Reshaping a minibinder against a cyanobacterial protein

A tryptophan, projecting from a strand amid several leucines, marked the surface where the binder's helix lay. Beside it, another target strand paired with the binder's second strand. The target was a putative restriction endonuclease domain-containing protein from Cyanobacteriota, and the binder had 65 residues.

Target sequence: MEFLSDTDTGEYSLRPTYPYGKLYFYEQILSVPIYVIFDPYEPTLEVRRLQESQYVLQEPTEEGRYWIPELELFLGVWYGTRLGLTINWLRWWDEAGNLLLWSAQQVEQERQRAEEERQRAEAAIAQTQAEQQRNESLAAKLRELGIDPDTLQ

Starting binder: DEVYELLFAVVDKNGKEKPFIVIRFESPNISPEEVKAEFKKLADGVNKKKPGYKFYEFDFVKEKR

Modelled complex:
């Protein structure tokens, strides 16, 4: 069975090697500090942390979340609607218990798009005004020469 | 059904990259592309809140049960 690496940010590829299972591989070979298993249907969320070279199953908070000290964030399950789907989502909370907002990043992207549109509109207005100014200057110059701009062929 | 895993790495204050977290999805109900997009948005949000750390998708593994 082949596994393929697919990433847009870089070309890193890690393949499981025989005779190792995936859990053993992450635990003993890569020494990955945190191993998470999420099932959106139950739902279930299991968090294991590497402690003395062995994964130890963690206990959640009263809210069912898992503190990740390195990030100063909680990891947990959120039920709700997103991307047209009403399902369980794996999400993050800050240390104060506030859900990390995808919307803050999306709002910033929409703000930037709106700013770009405003700049294009301003540029279009400026171009129109410059054309009007050029036409008015030409008309004035023709009148100086005794030519009525409205009678030109 | 399909099972897939996302591996995130972190770059510490010294610029050293190391694996940090693996998230395994069992019985997923959305496409791998949508899951990858969701975690990219999450990583971007985390990176914005914690300057000096960078989270990114390191590997993506798909398998069938």
């Amino acid at each position: 069975m082949e596994f393929l690496s697919d990433t847009d940010t870089g070309e890193y590829s890690l393949r499981p090697t025989y005779p190792y299972g995936k859990l053993y591989f992450y635990e003993q070979i890569l020494s990955v500090p945190i191993y998470v298993i999420f099932d959106p249907y139950e739902p279930t969320l299991e968090v294991r942390r590497l402690q003395e070279s062995q994964y130890v199953l963690q206990e959640p908070t009263e809210e069912g979340r898992y503190w990740i000290p390195e990030l100063e964030l909680f990891l947990g399950v959120w039920y709700g609607t997103r991307l047209g789907l009403t399902i369980n989502w794996l999400r993050w909370w800050d240390e104060a218990g506030n859900l990390l907002l995808w919307s803050a990043q999306q709002v910033e992207q929409e703000r930037q798009r709106a700013e770009e549109e405003r700049q294009r509109a301003e540029a279009a207005i400026a171009q129109t005004q410059a054309e009007q100014q050029r036409n008015e200057s030409l008309a004035a110059k023709l009148r100086e020469l005794g030519i009525d701009p409205d009678t030109l062929q | 059904d399909e099972v897939y895993e996302l591996l995130f790495a972190v770059v510490d204050k010294n610029g050293k990259e190391k694996p940090f977290i693996v998230i395994r999805f069992e019985s997923p109900n959305i496409s791998p592309e949508e899951v990858k997009a969701e975690f990219k948005k999450l990583a971007d949000g985390v990176n914005k809140k914690k300057p000096g750390y960078k989270f990114y998708e390191f590997d993506f593994v798909k398998e069938k049960r």

All structures and outcomes here were computed by structure prediction, and none was measured. Each variant was built from and compared with the reference, the best design up to that point.

1. Glu38Arg reversed a charge on the binder's helix, where the glutamate touched target Leu83 and Trp89 and formed a salt bridge with Arg82. Our calculations indicated that it favored complex formation, and the variant became the reference. In a shifted pose, the arginine lay against target Ile87 and Trp89, and binder Ser27 gained a hydrogen bond to target Tyr41. Arginine's long stem may have suited this nonpolar patch well enough to outweigh the lost salt bridge.

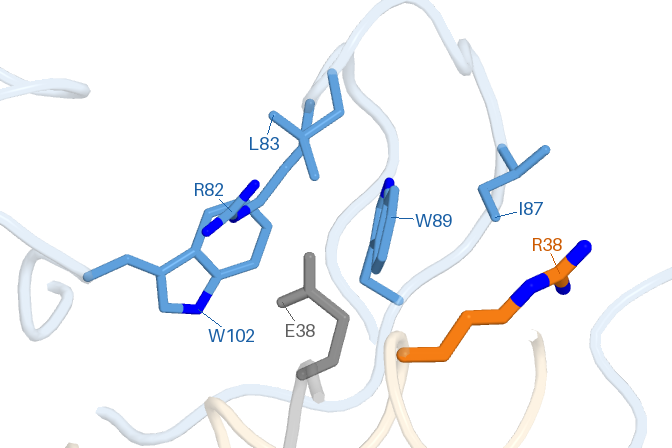
Glu38Arg near target Arg82, Ile87 and Trp89, with the old side chain gray, the new one orange and target residues blue. The close-ups each come from a single predicted structure, whose polar contacts are dashed; some don't hold up in repeat predictions, and the text doesn't count them.

2. Val46Leu enlarged a helix residue that rested against target Leu71 and Trp92. The replacement likely disfavored complex formation and was dropped. Leucine kept both partners, but the binder moved, parting its Phe39 from target Leu90 and breaking the bond to Tyr41. The space probably had little room for another carbon.

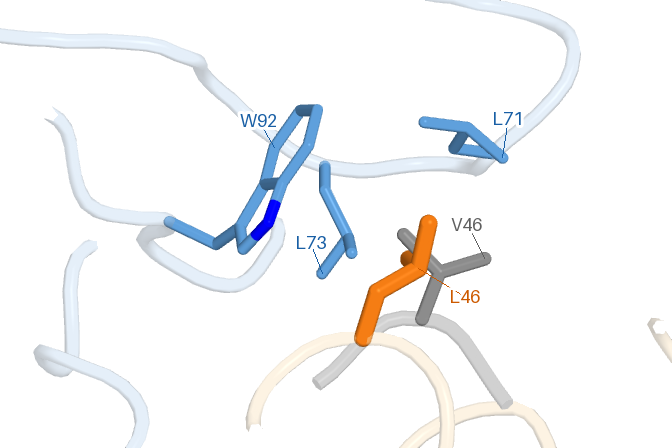
Val46Leu with target Leu71, Leu73 and Trp92.

3. Leu42Thr was combined with Arg65Asn. The helix leucine met target Leu90 and Trp92, with a backbone hydrogen bond to the latter, while the terminal arginine only grazed target Thr17. Per the model, the pair probably lowered affinity greatly, and it was discarded. Threonine hardly reached the leucine's partners, and asparagine made no lasting contact. Lost hydrophobic burial at position 42 was the likelier cause, although neither replacement was tested alone.

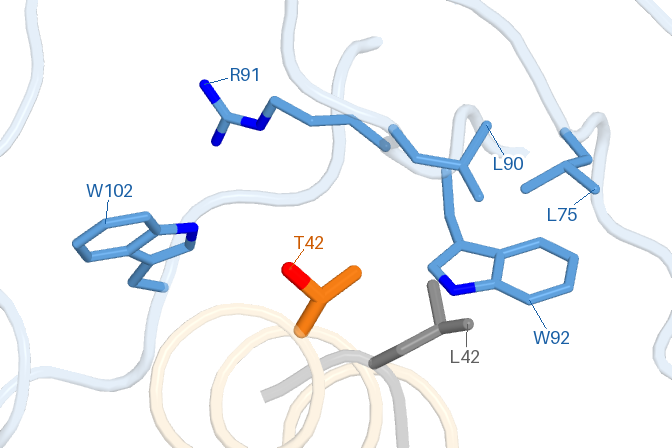
Leu42Thr with target Leu90, Arg91, Trp92 and Trp102.

4. Phe20Asn altered the binder's second strand. The ring sat among target Pro33, Ile34, Ile68, Glu70 and Leu71, and its backbone hydrogen-bonded to that of Ile34. This was likely a major setback, and the reference stood. The model could not place the variant reliably, so no new contacts could be read. A small polar amide was presumably a poor match for this mostly nonpolar pocket.

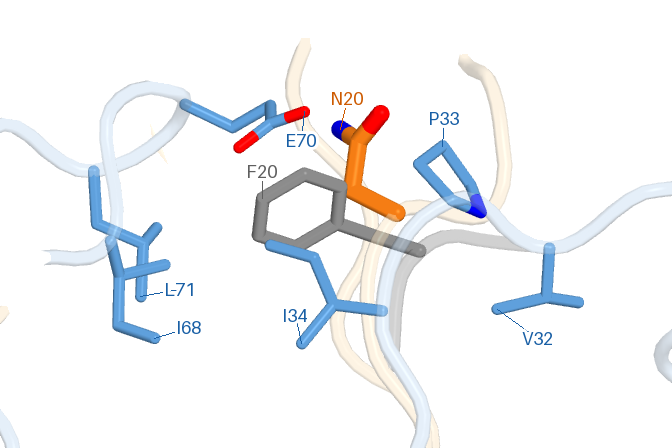
Phe20Asn with target Pro33, Ile34, Ile68 and Leu71.

5. Val46Ile added a carbon to the valine touching target Leu71 and Trp92 while preserving its branching. The binder bearing it was predicted to stick far worse than the reference and was set aside. Isoleucine touched the same residues, but the pose moved and binder Arg38 left target Ile87. Together with the leucine result, this suggested a limit on size.

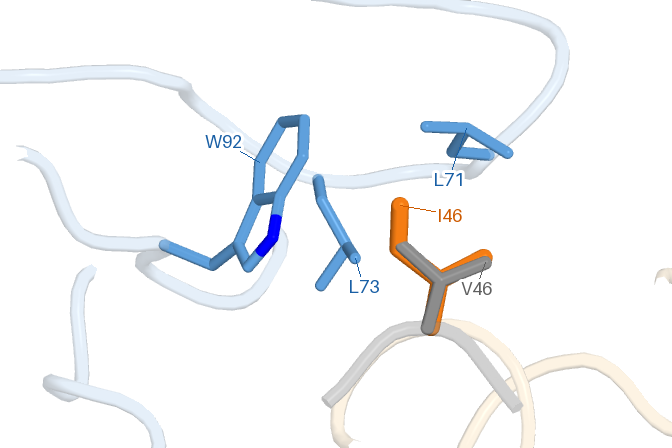
Val46Ile with target Leu71, Leu73 and Trp92.

6. Val22Ala trimmed a second-strand residue that contacted target Tyr26, Val32 and Tyr35 and shared backbone hydrogen bonds with Ile34 and Val36. The resulting complex was likely much looser than with the reference, which was retained. Alanine preserved the backbone bonds and both tyrosine contacts but no longer reached Val32. Strand pairing apparently needed the hollow beside it filled too, and alanine also favors strands less than valine does.

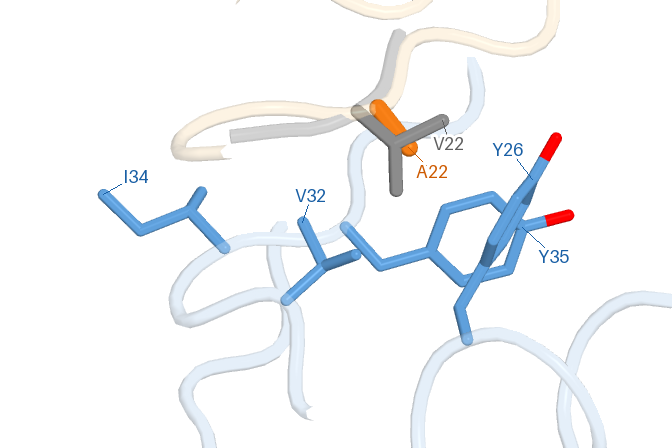
Val22Ala with target Tyr26, Val32, Ile34 and Tyr35.

7. Phe20Asp put a carboxylate in place of the ring lying between target Pro33, Ile34, Ile68, Glu70 and Leu71. Our calculations indicated that it strongly disfavored complex formation, so it went no further. Only the backbone bond to Ile34 survived at this position. Burying a charge is costly, and the target's nearby Glu70 may have added repulsion.

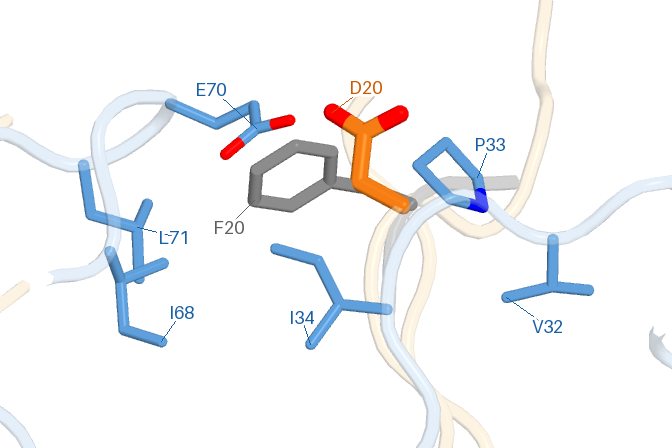
Phe20Asp with target Ile34, Ile68, Glu70 and Leu71.

8. Ile21Glu introduced a charge on the second strand, where isoleucine leaned against target Ile34. It likely hindered complex formation severely and was not kept. No dependable arrangement of the complex emerged. Glutamate plausibly disturbed the hydrophobic face of the paired strands, or the binder's own fold.

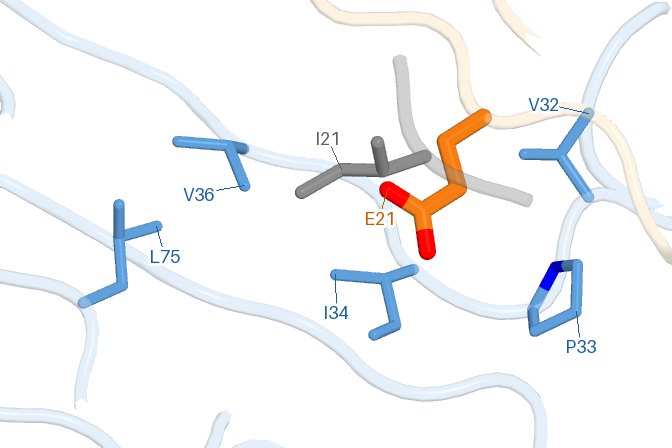
Ile21Glu, superimposed on the reference pose, with target Ile34, Val36 and Leu75.

9. Ile23Met exchanged a branched strand residue, in contact with target Val36 and Leu90, for a flexible one. Per the model, it probably lowered affinity, leaving the reference in place. Methionine held Val36 but lost Leu90, and the shifted binder gave up its hydrogen bond to target Tyr41. Shape seemed to matter here as well as hydrophobicity.

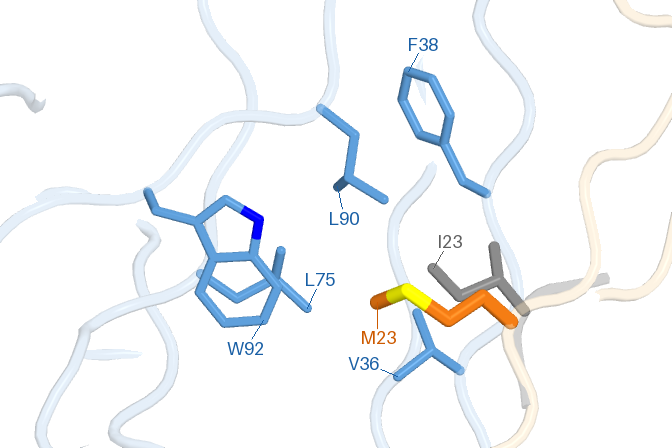
Ile23Met with target Val36, Phe38 and Leu90.

10. Phe20Leu substituted an aliphatic side chain for the ring that touched target Pro33, Ile34, Ile68, Glu70 and Leu71. It was likely an improvement, and the variant became the reference, retaining Arg38. Leucine kept the backbone bond and every partner except Ile68. At either end of the strand, binder Pro19, Glu26 and Ser27 gained contact with target Val32, Ile37 and Pro40, respectively. Unlike asparagine or aspartate, leucine kept the pocket nonpolar, and its smaller size may have let the strand settle closer.

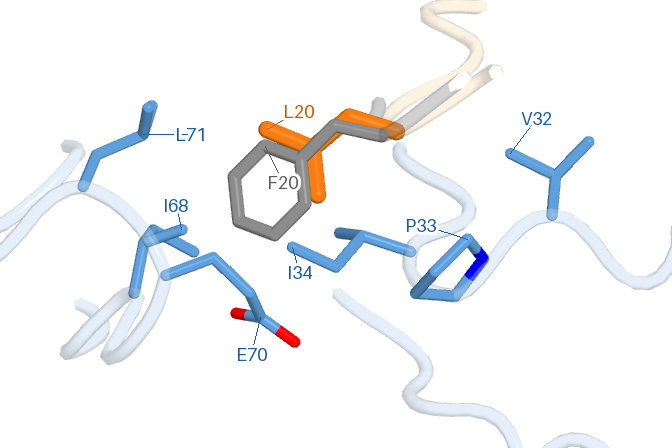
Phe20Leu with target Pro33, Ile34, Glu70 and Leu71.

11. Ser27Val changed a binder loop residue that touched target Pro40 and hydrogen-bonded to Tyr41. The variant was expected to stick about as well as the reference and was not adopted. Valine nestled against both residues in a shifted pose, without the hydrogen bond. Nonpolar contact perhaps made up for the polar one.

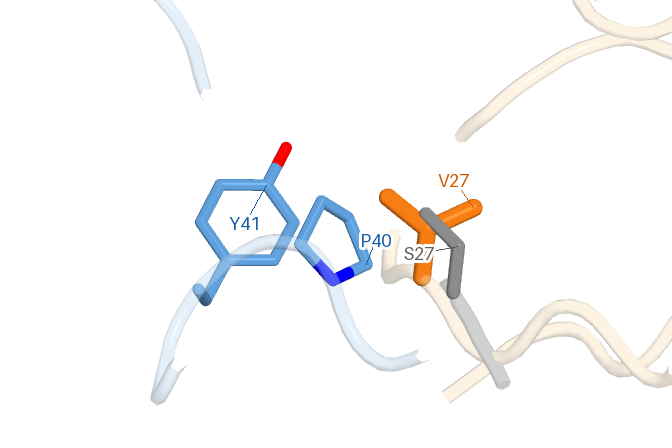
Ser27Val with target Pro40 and Tyr41.

12. Leu7Trp and Glu34Tyr introduced aromatic rings on the binder's first strand and helix. The leucine contacted target Val32, and the glutamate merely brushed target Leu85. The complex was likely far looser than with the reference, so both were abandoned. Tryptophan spread across target Tyr26, Leu30 and Val32, and tyrosine met Leu85, but the binder shifted and its loop lost its hydrogen bonds to target Tyr41. Either ring could have displaced it.

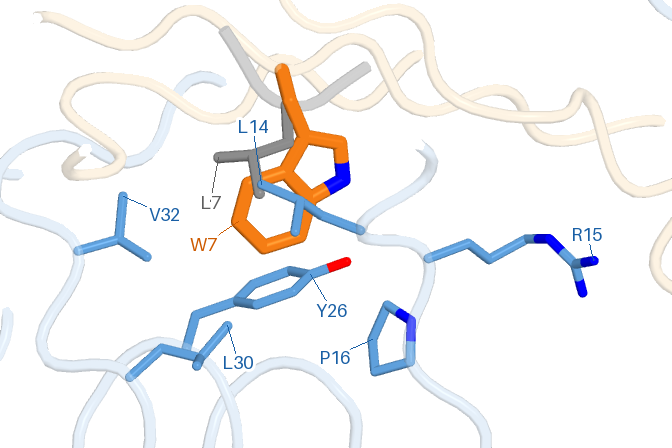
Leu7Trp with target Tyr26, Leu30 and Val32.

13. Glu63Pro altered the binder's third strand, where glutamate formed a salt bridge with target Lys22. Our calculations indicated that it heavily disfavored complex formation, and it was rejected. The pose changed, and proline had no persistent partner. Beyond removing the charge, proline lacks a backbone amide hydrogen and may have distorted the strand.

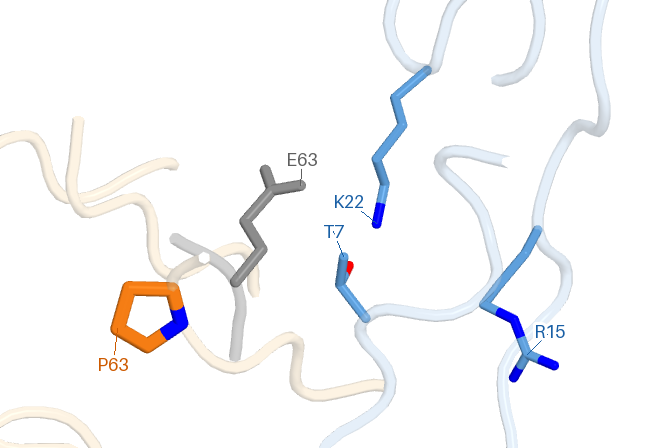
Glu63Pro with target Thr7, Arg15 and Lys22.

14. Lys62Glu accompanied Glu63Gly on the third strand. The lysine had no stable target contact, while the glutamate paired with target Lys22. Together they likely left complex formation unaffected, and the reference stayed. Neither new residue engaged the target. The salt bridge thus appeared dispensable, pointing to backbone strain as the trouble with proline, though compensation by binder Glu62 could not be excluded.

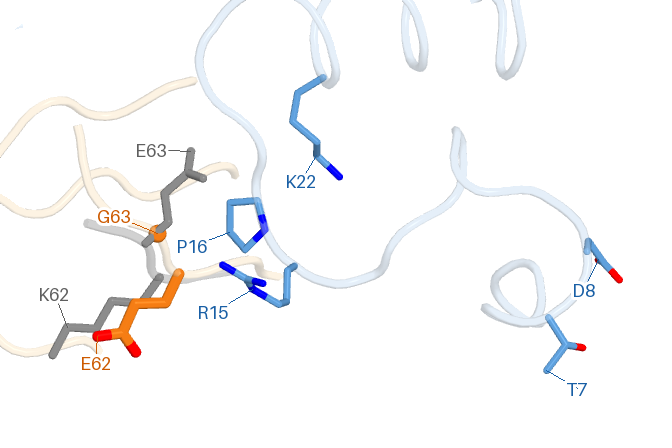
Lys62Glu and Glu63Gly with target Asp8, Arg15 and Lys22.

15. Lys62Arg conserved the charge of a third-strand residue with no regular target partner. Per the model, it probably reduced affinity, and lysine was kept. Arginine found no partner either, while the binder's distant loop lost contacts with target Ile37, Pro40 and Tyr41. The local contacts did not explain this result.

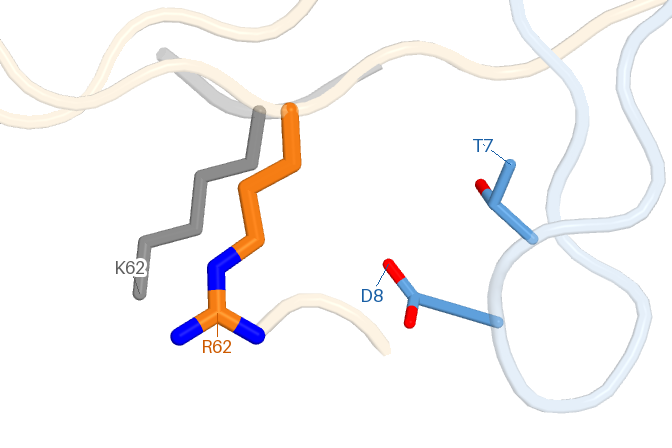
Lys62Arg with target Thr7 and Asp8.

16. Glu5Gln on the first strand was paired with Gly45Gln on the helix. The glutamate formed a salt bridge with target Lys22 and a hydrogen bond with Tyr26, whereas the glycine scarcely touched target Trp92 and Leu100. The pair was likely an improvement, and both joined Leu20 and Arg38 in the reference. Gln5 lay against target Tyr26 and hydrogen-bonded to Tyr35. Gln45 reached target Leu100 and Trp102 and hydrogen-bonded to the backbone of Leu100 and Leu101. Salt bridges to Lys22 disappeared from binder positions 5 and 63. Filling the gap above glycine may have helped, as may a steadier helix, but neither replacement could be credited separately.

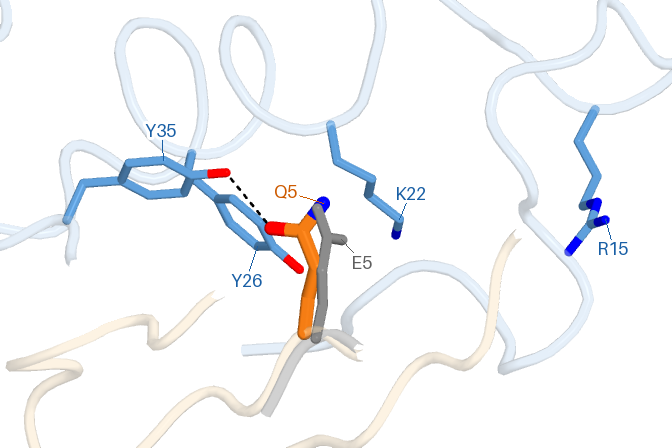
Glu5Gln with target Lys22, Tyr26 and Tyr35.

17. Leu7Met came with Glu63Leu. The first-strand leucine touched target Val32, and the glutamate by then only skimmed target Gly10 and Lys22. This binder was predicted to stick worse than the reference and was dropped. Methionine traded Val32 for target Tyr26, and Leu63 barely met Lys22. In the altered pose, binder Glu26 left target Ile37 and Asp39. Losing the Val32 contact might have contributed, but the two effects were not separated.

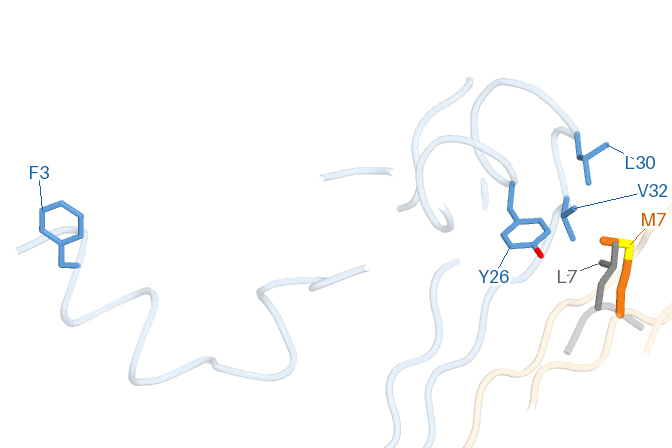
Leu7Met with target Tyr26, Leu30 and Val32.

18. Phe25Ile and Glu26Trp changed the end of the second strand and the adjoining loop. The phenylalanine met target Phe38 and Pro40. The glutamate touched target Ile37, bonded backbone to backbone with Phe38 and sat beside the like-charged Asp39. The complex was likely much looser than with the reference, and neither replacement was kept. Isoleucine retained both partners, while tryptophan kept the backbone bond but exchanged Ile37 for target Tyr41. Any relief of charge repulsion was apparently outweighed, perhaps by losing one ring or accommodating the other.

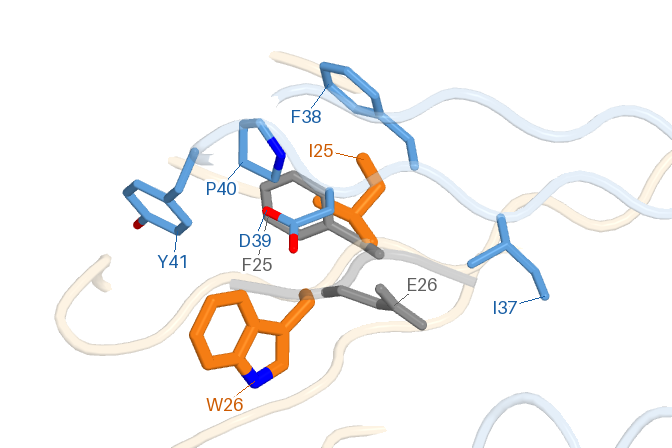
Phe25Ile and Glu26Trp with target Ile37, Phe38, Asp39, Pro40 and Tyr41.

The best design carried Glu5Gln, Phe20Leu, Glu38Arg and Gly45Gln. It was predicted to bind far better than the starting binder, with a confidently modelled interface.

Final binder: DEVYQLLFAVVDKNGKEKPLIVIRFESPNISPEEVKARFKKLADQVNKKKPGYKFYEFDFVKEKR

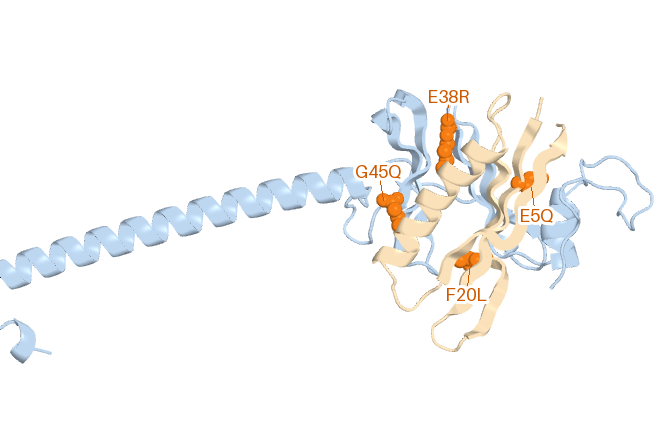
The final complex, with the target pale blue, the binder pale orange and side chains differing from the start as orange spheres.

Above all, the predictions favored a binder strand hydrogen-bonded to the backbone of target Ile34, Val36 and Phe38 and lined with well-fitting hydrophobic side chains. At binder position 20, leucine suited the pocket by target Leu71 better than phenylalanine. Ile21, Val22 and Ile23 supplied branched side chains against target Ile34, Val32 and Val36, respectively, and Phe25 covered target Phe38.

On the binder's helix, they favored Leu42 and a compact Val46 against target Trp92, with Arg38 beside target Trp89. Glutamines at binder positions 5 and 45, supported only as a pair, offered hydrogen bonds to target Tyr35 and the Leu100 loop. Binder position 27 accepted serine or valine, and salt bridges to target Lys22 and Arg82 appeared expendable.

The predictions argued against polar or charged residues at binder positions 20 and 21, alanine at 22, methionine at 23, extra bulk at 46, arginine at 62 and proline in the third strand. Both variants that introduced tryptophan at the margins also fared poorly, each alongside another replacement, so a close fit seemed to count for more than added surface.